Engineer: How does a small helical binder hold on to a site where exposed hydrophobic side chains lie among lysines and arginines? That is the problem posed by this Inovirus Gp2 family protein from Aeromonas.

The target sequence, possibly one domain of the protein, is: MENTVEYKLNDMGEDGNLDTTVVDKMIRQIETLSNKYSKLLVVRVDLHVLDDVSLNDSKLIDKLLKNIRKTKYKDHLFGYFWVLEREKKKKGHYHMVFFFDGQQWQSQWAAQTIIKGCWQRVVSGGTIHRTEGDGTGMLLRSDQQKRADTIYALSYLCKKRGKKRLEKGQRLYGFSRLPKLPIKPRKIAA

The starting minibinder, 64 residues long, is: DEEKELNKELYKLLLSEFVEAFKENKSKMSPQKQKDAIERFLGIMKDYMKEFGGSAEEIKKLLQ

A model of the two together, with the target as the first chain:
Amino acid sequence: MENTVEYKLNDMGEDGNLDTTVVDKMIRQIETLSNKYSKLLVVRVDLHVLDDVSLNDSKLIDKLLKNIRKTKYKDHLFGYFWVLEREKKKKGHYHMVFFFDGQQWQSQWAAQTIIKGCWQRVVSGGTIHRTEGDGTGMLLRSDQQKRADTIYALSYLCKKRGKKRLEKGQRLYGFSRLPKLPIKPRKIAA
Amino acid sequence: DEEKELNKELYKLLLSEFVEAFKENKSKMSPQKQKDAIERFLGIMKDYMKEFGGSAEEIKKLLQ
């Protein structure tokens, strides 16, 4: 076995609990954004969905993002991903992770409040849960330990989830597009 | 129009939620932190009034 540097993942001690495709996308997203931007403000918020009609609407997050892009954050939202968790009583939550420009925004609370307002326009009476702690806050490009801790904390969201309850075309996860990566240089004779 | 109305509503939410958070945490804040928070609130209030035509009376209702 080669000794390689790998990120520790929070599988809660259950082998095979995580969706490796989603984990790989999350890791690539965080590494790409950290490489491009010197400061990221990582903001978590859970969006509550109170009825089946809204919960089955595959466009809810697109609608939310359209509203966020009409705010002061419009040029400062660098990335996001989300997971959909369904509950037993036909309720659900979107676990949202936002990566904002940390040079402009330092308050998780203010960002969560703006997101709450945008969400309430998508789902009448919509509520949120503010999540702070591990895997949130300022992530500096140079802070390798914070990046690893963020990946560990957010990997918990990447749990395998059943698809049988989804409407056709609905997804359990979504990711913003990544910035283009540099093309590897070819060896060229000088 | 729609974008102006959204941002006006978001500023109202920021102001009202700020007041609620301040009330809940005031006793745990130093006098300097309280002053800093009040200054931040006033900045948000000024932006609301300047950009969206919000009235001082609307803001007073949010503070009550």

Analyst: Every structure and every effect on binding discussed here is computed rather than measured. In the starting model, the binder engages through its first helix. Its Leu6, Leu10, Leu13, Leu14 and Phe18 lie against the target, Glu2, Glu9 and Glu17 form salt bridges, and Asn7 and Tyr11 make hydrogen bonds.

Engineer: How would you characterise the impact of L6Y/N7E on the bound state?

Analyst: It is predicted to be greatly destabilised. In the starting binder, Leu6 rests against the target's Lys70 and Arg121, while Asn7 hydrogen-bonds to the backbone of target Lys70 and touches the adjacent Thr71. The candidate cannot be placed reliably, so its contacts are unknown. Tyrosine may be too bulky, and glutamate lacks asparagine's hydrogen-bond donor, but the two effects cannot be separated.

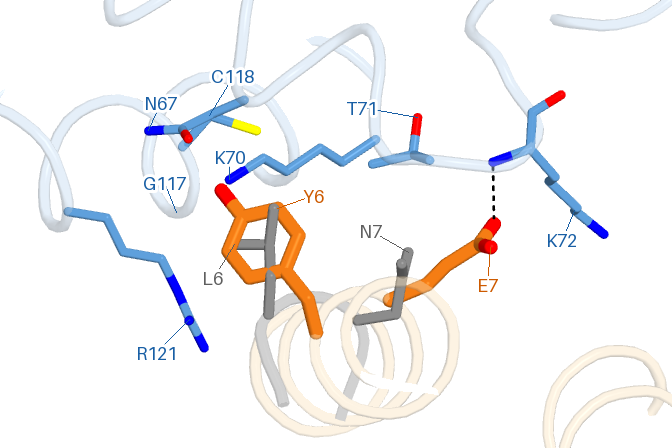
L6Y/N7E near target Lys70, Thr71 and Arg121, with old side chains in gray, new ones in orange and target residues in blue. In every panel, a dashed line is a polar contact in that particular model; the text follows the consensus of the predictions, so the two can differ.

Engineer: Suppose L10H were present. Would this become a poorer binder?

Analyst: Yes, a much poorer one, by prediction. The binder's Leu10 sits midway along the contact face, against target Thr71, Ile114 and Gly117. Glycine leaves room for a nonpolar side chain to lie close to the target helix. With histidine, no dependable binding arrangement emerges, plausibly because a flat, polar ring fits that space badly and is costly to bury.

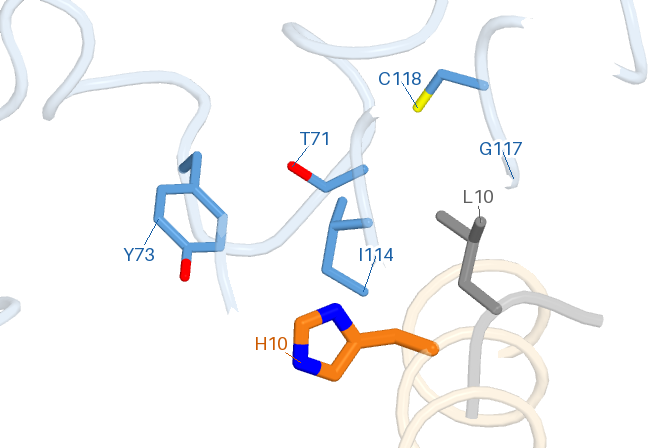
L10H with target Thr71, Ile114 and Gly117.

Engineer: Judge the L6N/L13F candidate: does binding drop?

Analyst: Yes, predicted binding drops steeply. Asparagine replaces the binder's Leu6 with something shorter and polar, while phenylalanine puts a rigid ring where its Leu13 meets target Thr113. The modelled complex is too uncertain to show new contacts. Lost packing at one position or crowding at the other could be responsible.

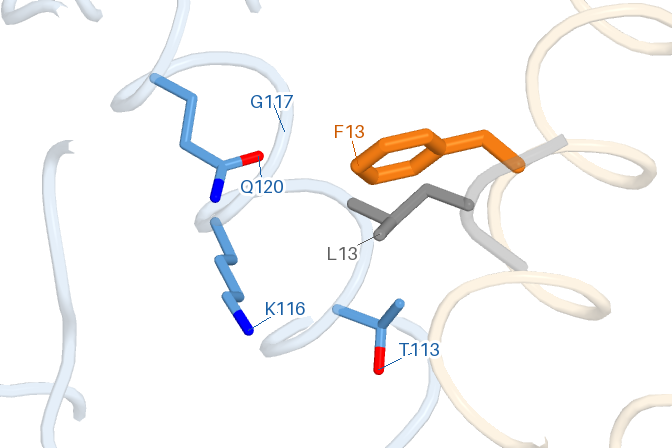
L13F with target Thr113, Lys116, Gly117 and Gln120.

Engineer: Does E17I make this a weaker binder?

Analyst: Yes, it is expected to be far weaker. The binder's Glu17 lies against target Trp109 and Thr113, and its carboxylate pairs with both Lys116, on a target helix, and Arg130, on a target strand. Isoleucine offers hydrophobic surface but cannot form salt bridges, which may be why the candidate has no well-defined position on the target.

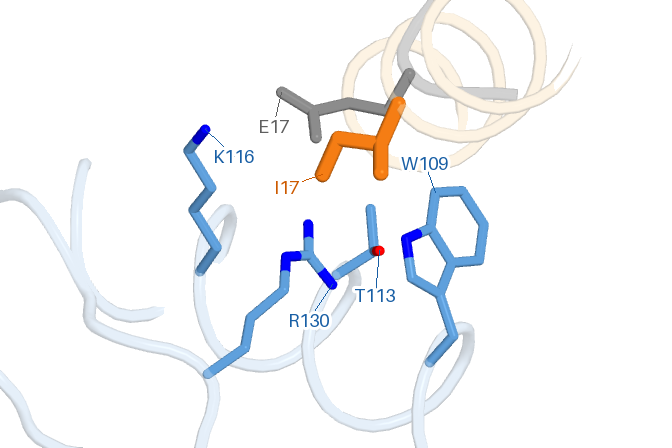
E17I laid onto the earlier design's pose, with target Trp109, Thr113, Lys116 and Arg130.

Engineer: What outcome would you anticipate for N7L/L13Y?

Analyst: A large decline in predicted binding. Leucine's side chain cannot reproduce the hydrogen bond from binder Asn7 to the target's Lys70 backbone, and tyrosine is bulkier than the leucine that touches target Thr113. No trustworthy complex results, and either substitution could be the cause. The starting sequence remains the best design so far.

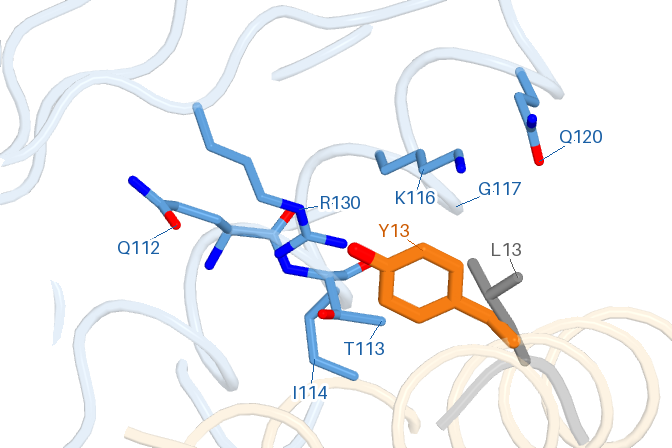
L13Y laid onto the earlier design's pose, near target Thr113, Lys116 and Gln120.

Engineer: Is it fair to say that S27G/M45A outperforms the best design so far?

Analyst: Yes, it is predicted to outperform it, and both substitutions are carried forward. Binder position 27 is in the first helix and position 45 in the second, and neither keeps a consistent contact with the target, before or after. Elsewhere, the binder's Asp47 gains a salt bridge to target Lys72, and its Phe52 settles against the same lysine. Smaller side chains might let the helices sit differently, but the contacts establish neither the mechanism nor which substitution matters.

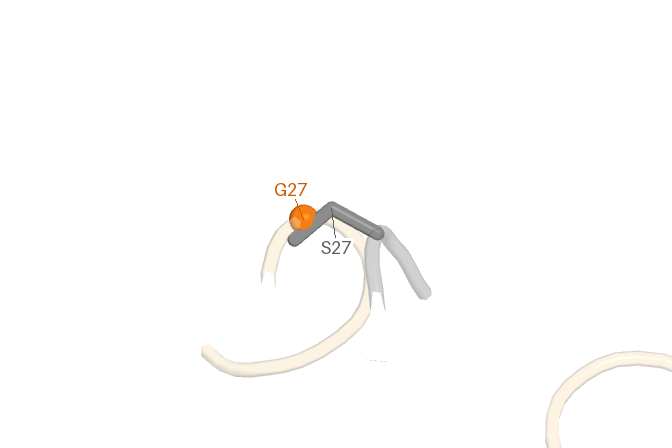
S27G, with no target residue close enough to be drawn.

Engineer: On that background, what is the impact of E17L on the bound state?

Analyst: It is heavily destabilised in the prediction. In the best design so far, Glu17 touches target Trp109, Thr113 and Lys116, and bridges to Lys116 and Arg130. The leucine candidate has no reliable placement. Leucine suits a helix better than isoleucine does, yet also fares badly, so the missing charge is the likelier shared explanation.

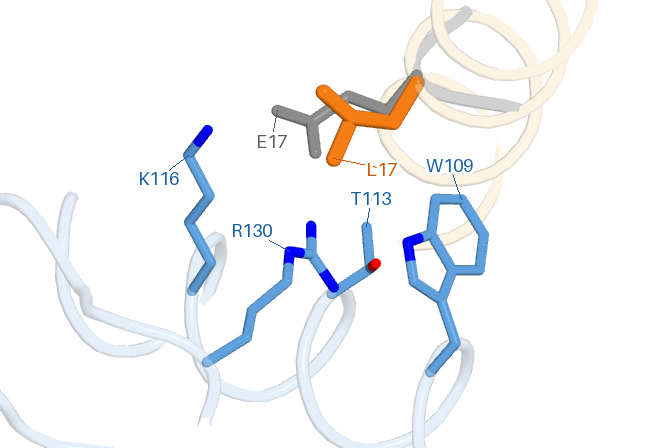
E17L laid onto the earlier design's pose, beside target Trp109, Thr113, Lys116 and Arg130.

Engineer: Suppose the binder carried N7D. Would it bind more poorly?

Analyst: Yes, far more poorly, as modelled. In the best design so far, Asn7 hydrogen-bonds to the target backbone at both Lys70 and Lys72, where a helix runs into a loop. Aspartate keeps the Lys72 bond and touches target Thr71 and Lys72, but loses the Lys70 bond. The binder's Asp47 and Phe52 also let go of target Lys72, although its Tyr11 gains a hydrogen bond there and its Leu6 reaches target Thr71. Aspartate has nearly asparagine's shape, which suggests that the amide's ability to donate a hydrogen bond matters.

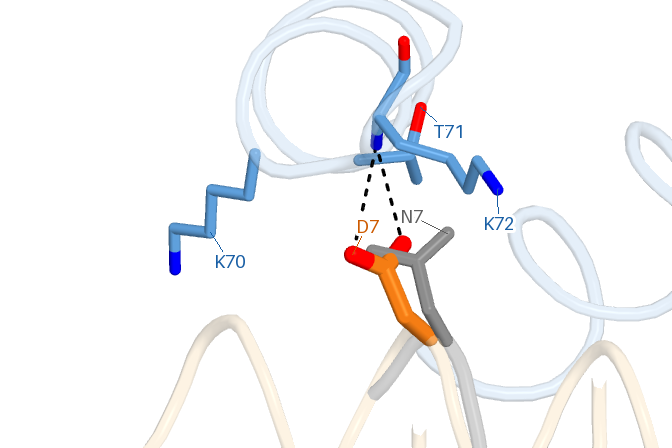
N7D with target Lys70, Thr71 and Lys72.

Engineer: Judge N7F/P31K: does binding to the target fall?

Analyst: Yes, computed binding falls sharply. Phenylalanine's ring cannot make the bonds from binder Asn7 to the target backbone. The binder's Pro31, in its second helix, has no lasting target contact, and the candidate's placement is too doubtful to assign any new ones. Position 7 is the natural suspect, although replacing a proline could also alter the fold.

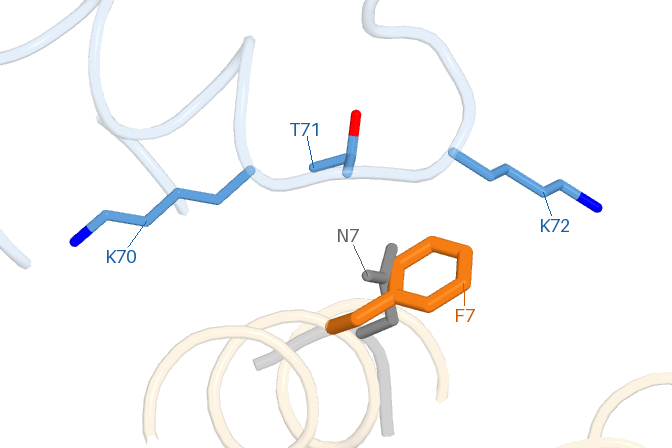
N7F beside target Lys70, Thr71 and Lys72.

Engineer: Does E17P weaken binding?

Analyst: Yes, severely, according to the prediction. Proline removes the carboxylate that pairs with target Lys116 and Arg130, and no convincing complex remains. It also lacks a backbone amide hydrogen, so it may distort the binder's first helix as well.

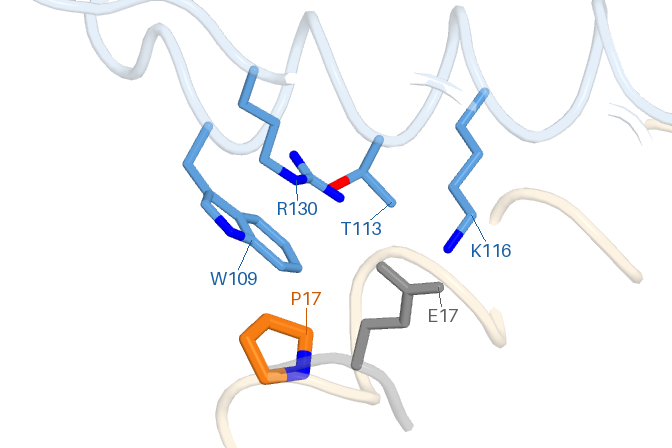
E17P with target Trp109, Thr113, Lys116 and Arg130.

Engineer: What would you anticipate from L6N as a single substitution?

Analyst: A large decline in modelled binding. The binder's Leu6 lies against target Lys70 and Arg121, whose charged tips sit on long hydrocarbon stems. A short, polar asparagine probably covers those stems poorly, though the candidate gives no clear geometry to confirm it. Since L6N is damaging by itself here, the earlier L6N/L13F result says little about phenylalanine at position 13.

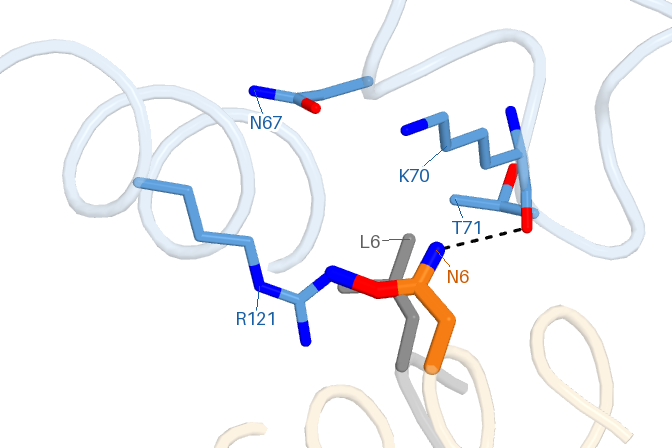
L6N with target Asn67, Lys70, Thr71 and Arg121.

Engineer: Would you say that N7W/L13T outperforms the best design so far?

Analyst: No, it is predicted to underperform by a wide margin. Tryptophan puts a large ring where the binder's small Asn7 amide meets the target backbone. Threonine is shorter and less favourable in a helix than the leucine resting on target Thr113. How this candidate would sit is unresolved, and neither substitution can be singled out.

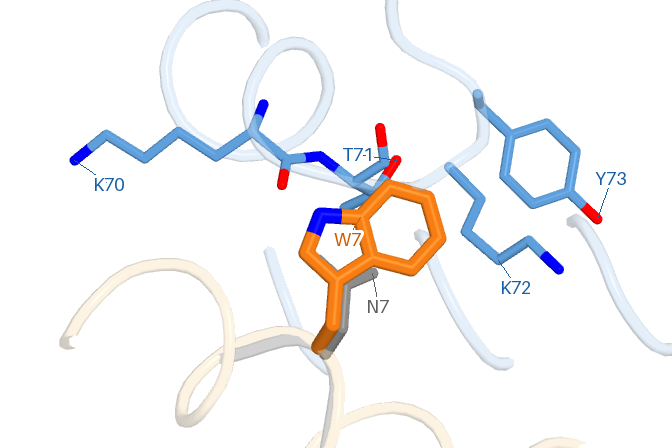
N7W laid onto the earlier design's pose, with target Lys70, Thr71, Lys72 and Tyr73.

Engineer: How would you characterise the bound state with N7Q?

Analyst: Destabilised in the prediction, though less severely than with N7D. Glutamine still touches target Thr71 but makes neither backbone hydrogen bond. The binder also loses the salt bridge from its Glu3 to target Lys74 and the contacts of its Asp47 and Phe52 with target Lys72, while its Tyr11 gains a hydrogen bond to Lys72. The amide survives, but an extra methylene apparently puts it out of register, so length seems to matter alongside chemistry.

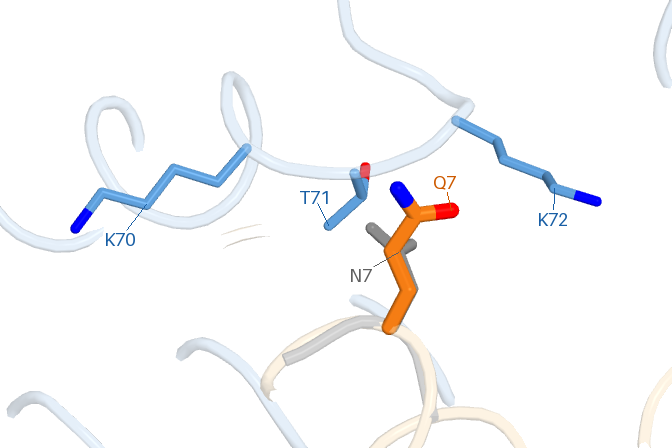
N7Q near target Lys70, Thr71 and Lys72.

Engineer: Suppose L62K were present. Would that make a poorer binder?

Analyst: No, a better one by prediction, so it joins S27G/M45A in the best design so far. Position 62, in the binder's third helix, has no persistent target contact as either leucine or lysine. In the binder's second helix, however, Phe41 now meets target Trp109, and Ile44 meets target Ser107 and Ala110. Meanwhile, target Lys72 loses its packing with binder Tyr11 and Phe52 and its salt bridge with binder Asp47. The bundle may shift towards more useful packing, but the contacts do not show how the lysine brings that about.

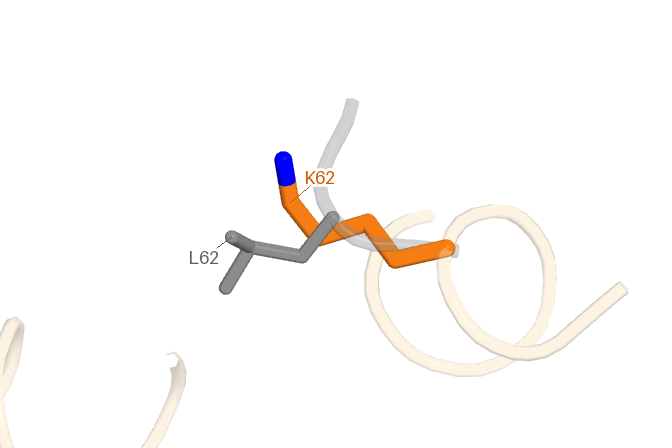
L62K, with the old binder laid onto the new pose and no target residue near enough to be drawn.

Engineer: Judge the E17D candidate: does binding drop?

Analyst: No, predicted binding holds about steady. Aspartate keeps the salt bridges to target Lys116 and Arg130 and still touches Trp109 and Thr113. It no longer lies against Lys116, but the binder's Leu13 now does. Beside the isoleucine, leucine and proline results, this suggests that negative charge matters more here than exact length. With no clear gain, Glu17 stays.

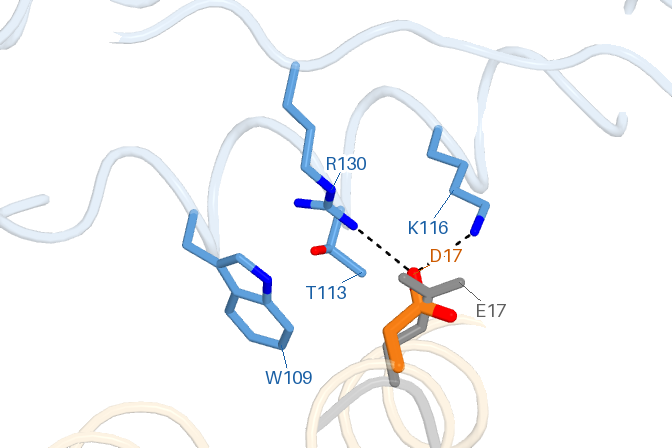
E17D beside target Trp109, Thr113, Lys116 and Arg130.

Engineer: Which design is best overall?

Analyst: The one carrying S27G/M45A/L62K. It is predicted to bind far better than the start, with a confidently modelled interface.

Its sequence is: DEEKELNKELYKLLLSEFVEAFKENKGKMSPQKQKDAIERFLGIAKDYMKEFGGSAEEIKKKLQ

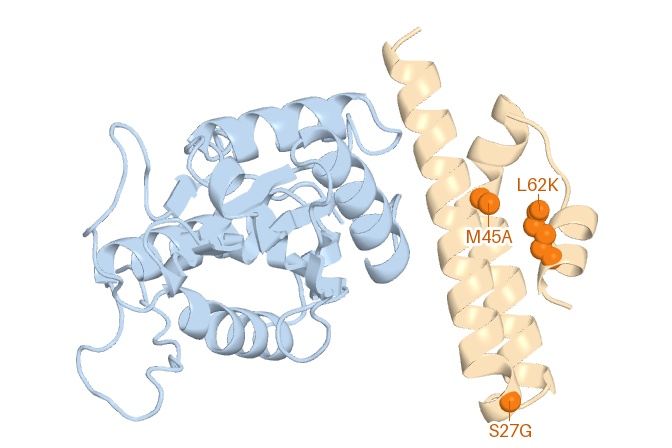
The whole final complex, with the target in pale blue, the binder in pale orange and the side chains changed by S27G/M45A/L62K as orange spheres.

Engineer: So what does this target want from a binder?

Analyst: The predictions favour a helix that combines nonpolar packing with well-placed polar groups. They favour leucine at binder position 6, against target Lys70 and Arg121, and at position 10, against target Thr71, Ile114 and Gly117. Position 7 does best with asparagine, bonded to the target backbone at Lys70 and Lys72. Position 17 calls for glutamate or aspartate to pair with target Lys116 and Arg130.

In the final model, binder Leu13, Leu14, Phe18, Phe41 and Ile44 cover the target patch around Trp109, Ala110 and Thr113. Binder Glu2, Glu3, Glu9 and Glu51 pair with target Lys70, Lys74, Arg121 and Lys72, respectively. None of these supporting positions is varied alone, so their preferences are less certain.

The predictions argue against polar replacements for the leucines at 6 and 10, changing the length or donor group at 7, and removing the charge at 17. They favour keeping those contacts intact and seeking gains at positions away from the interface, which may change how the binder's second helix meets the target.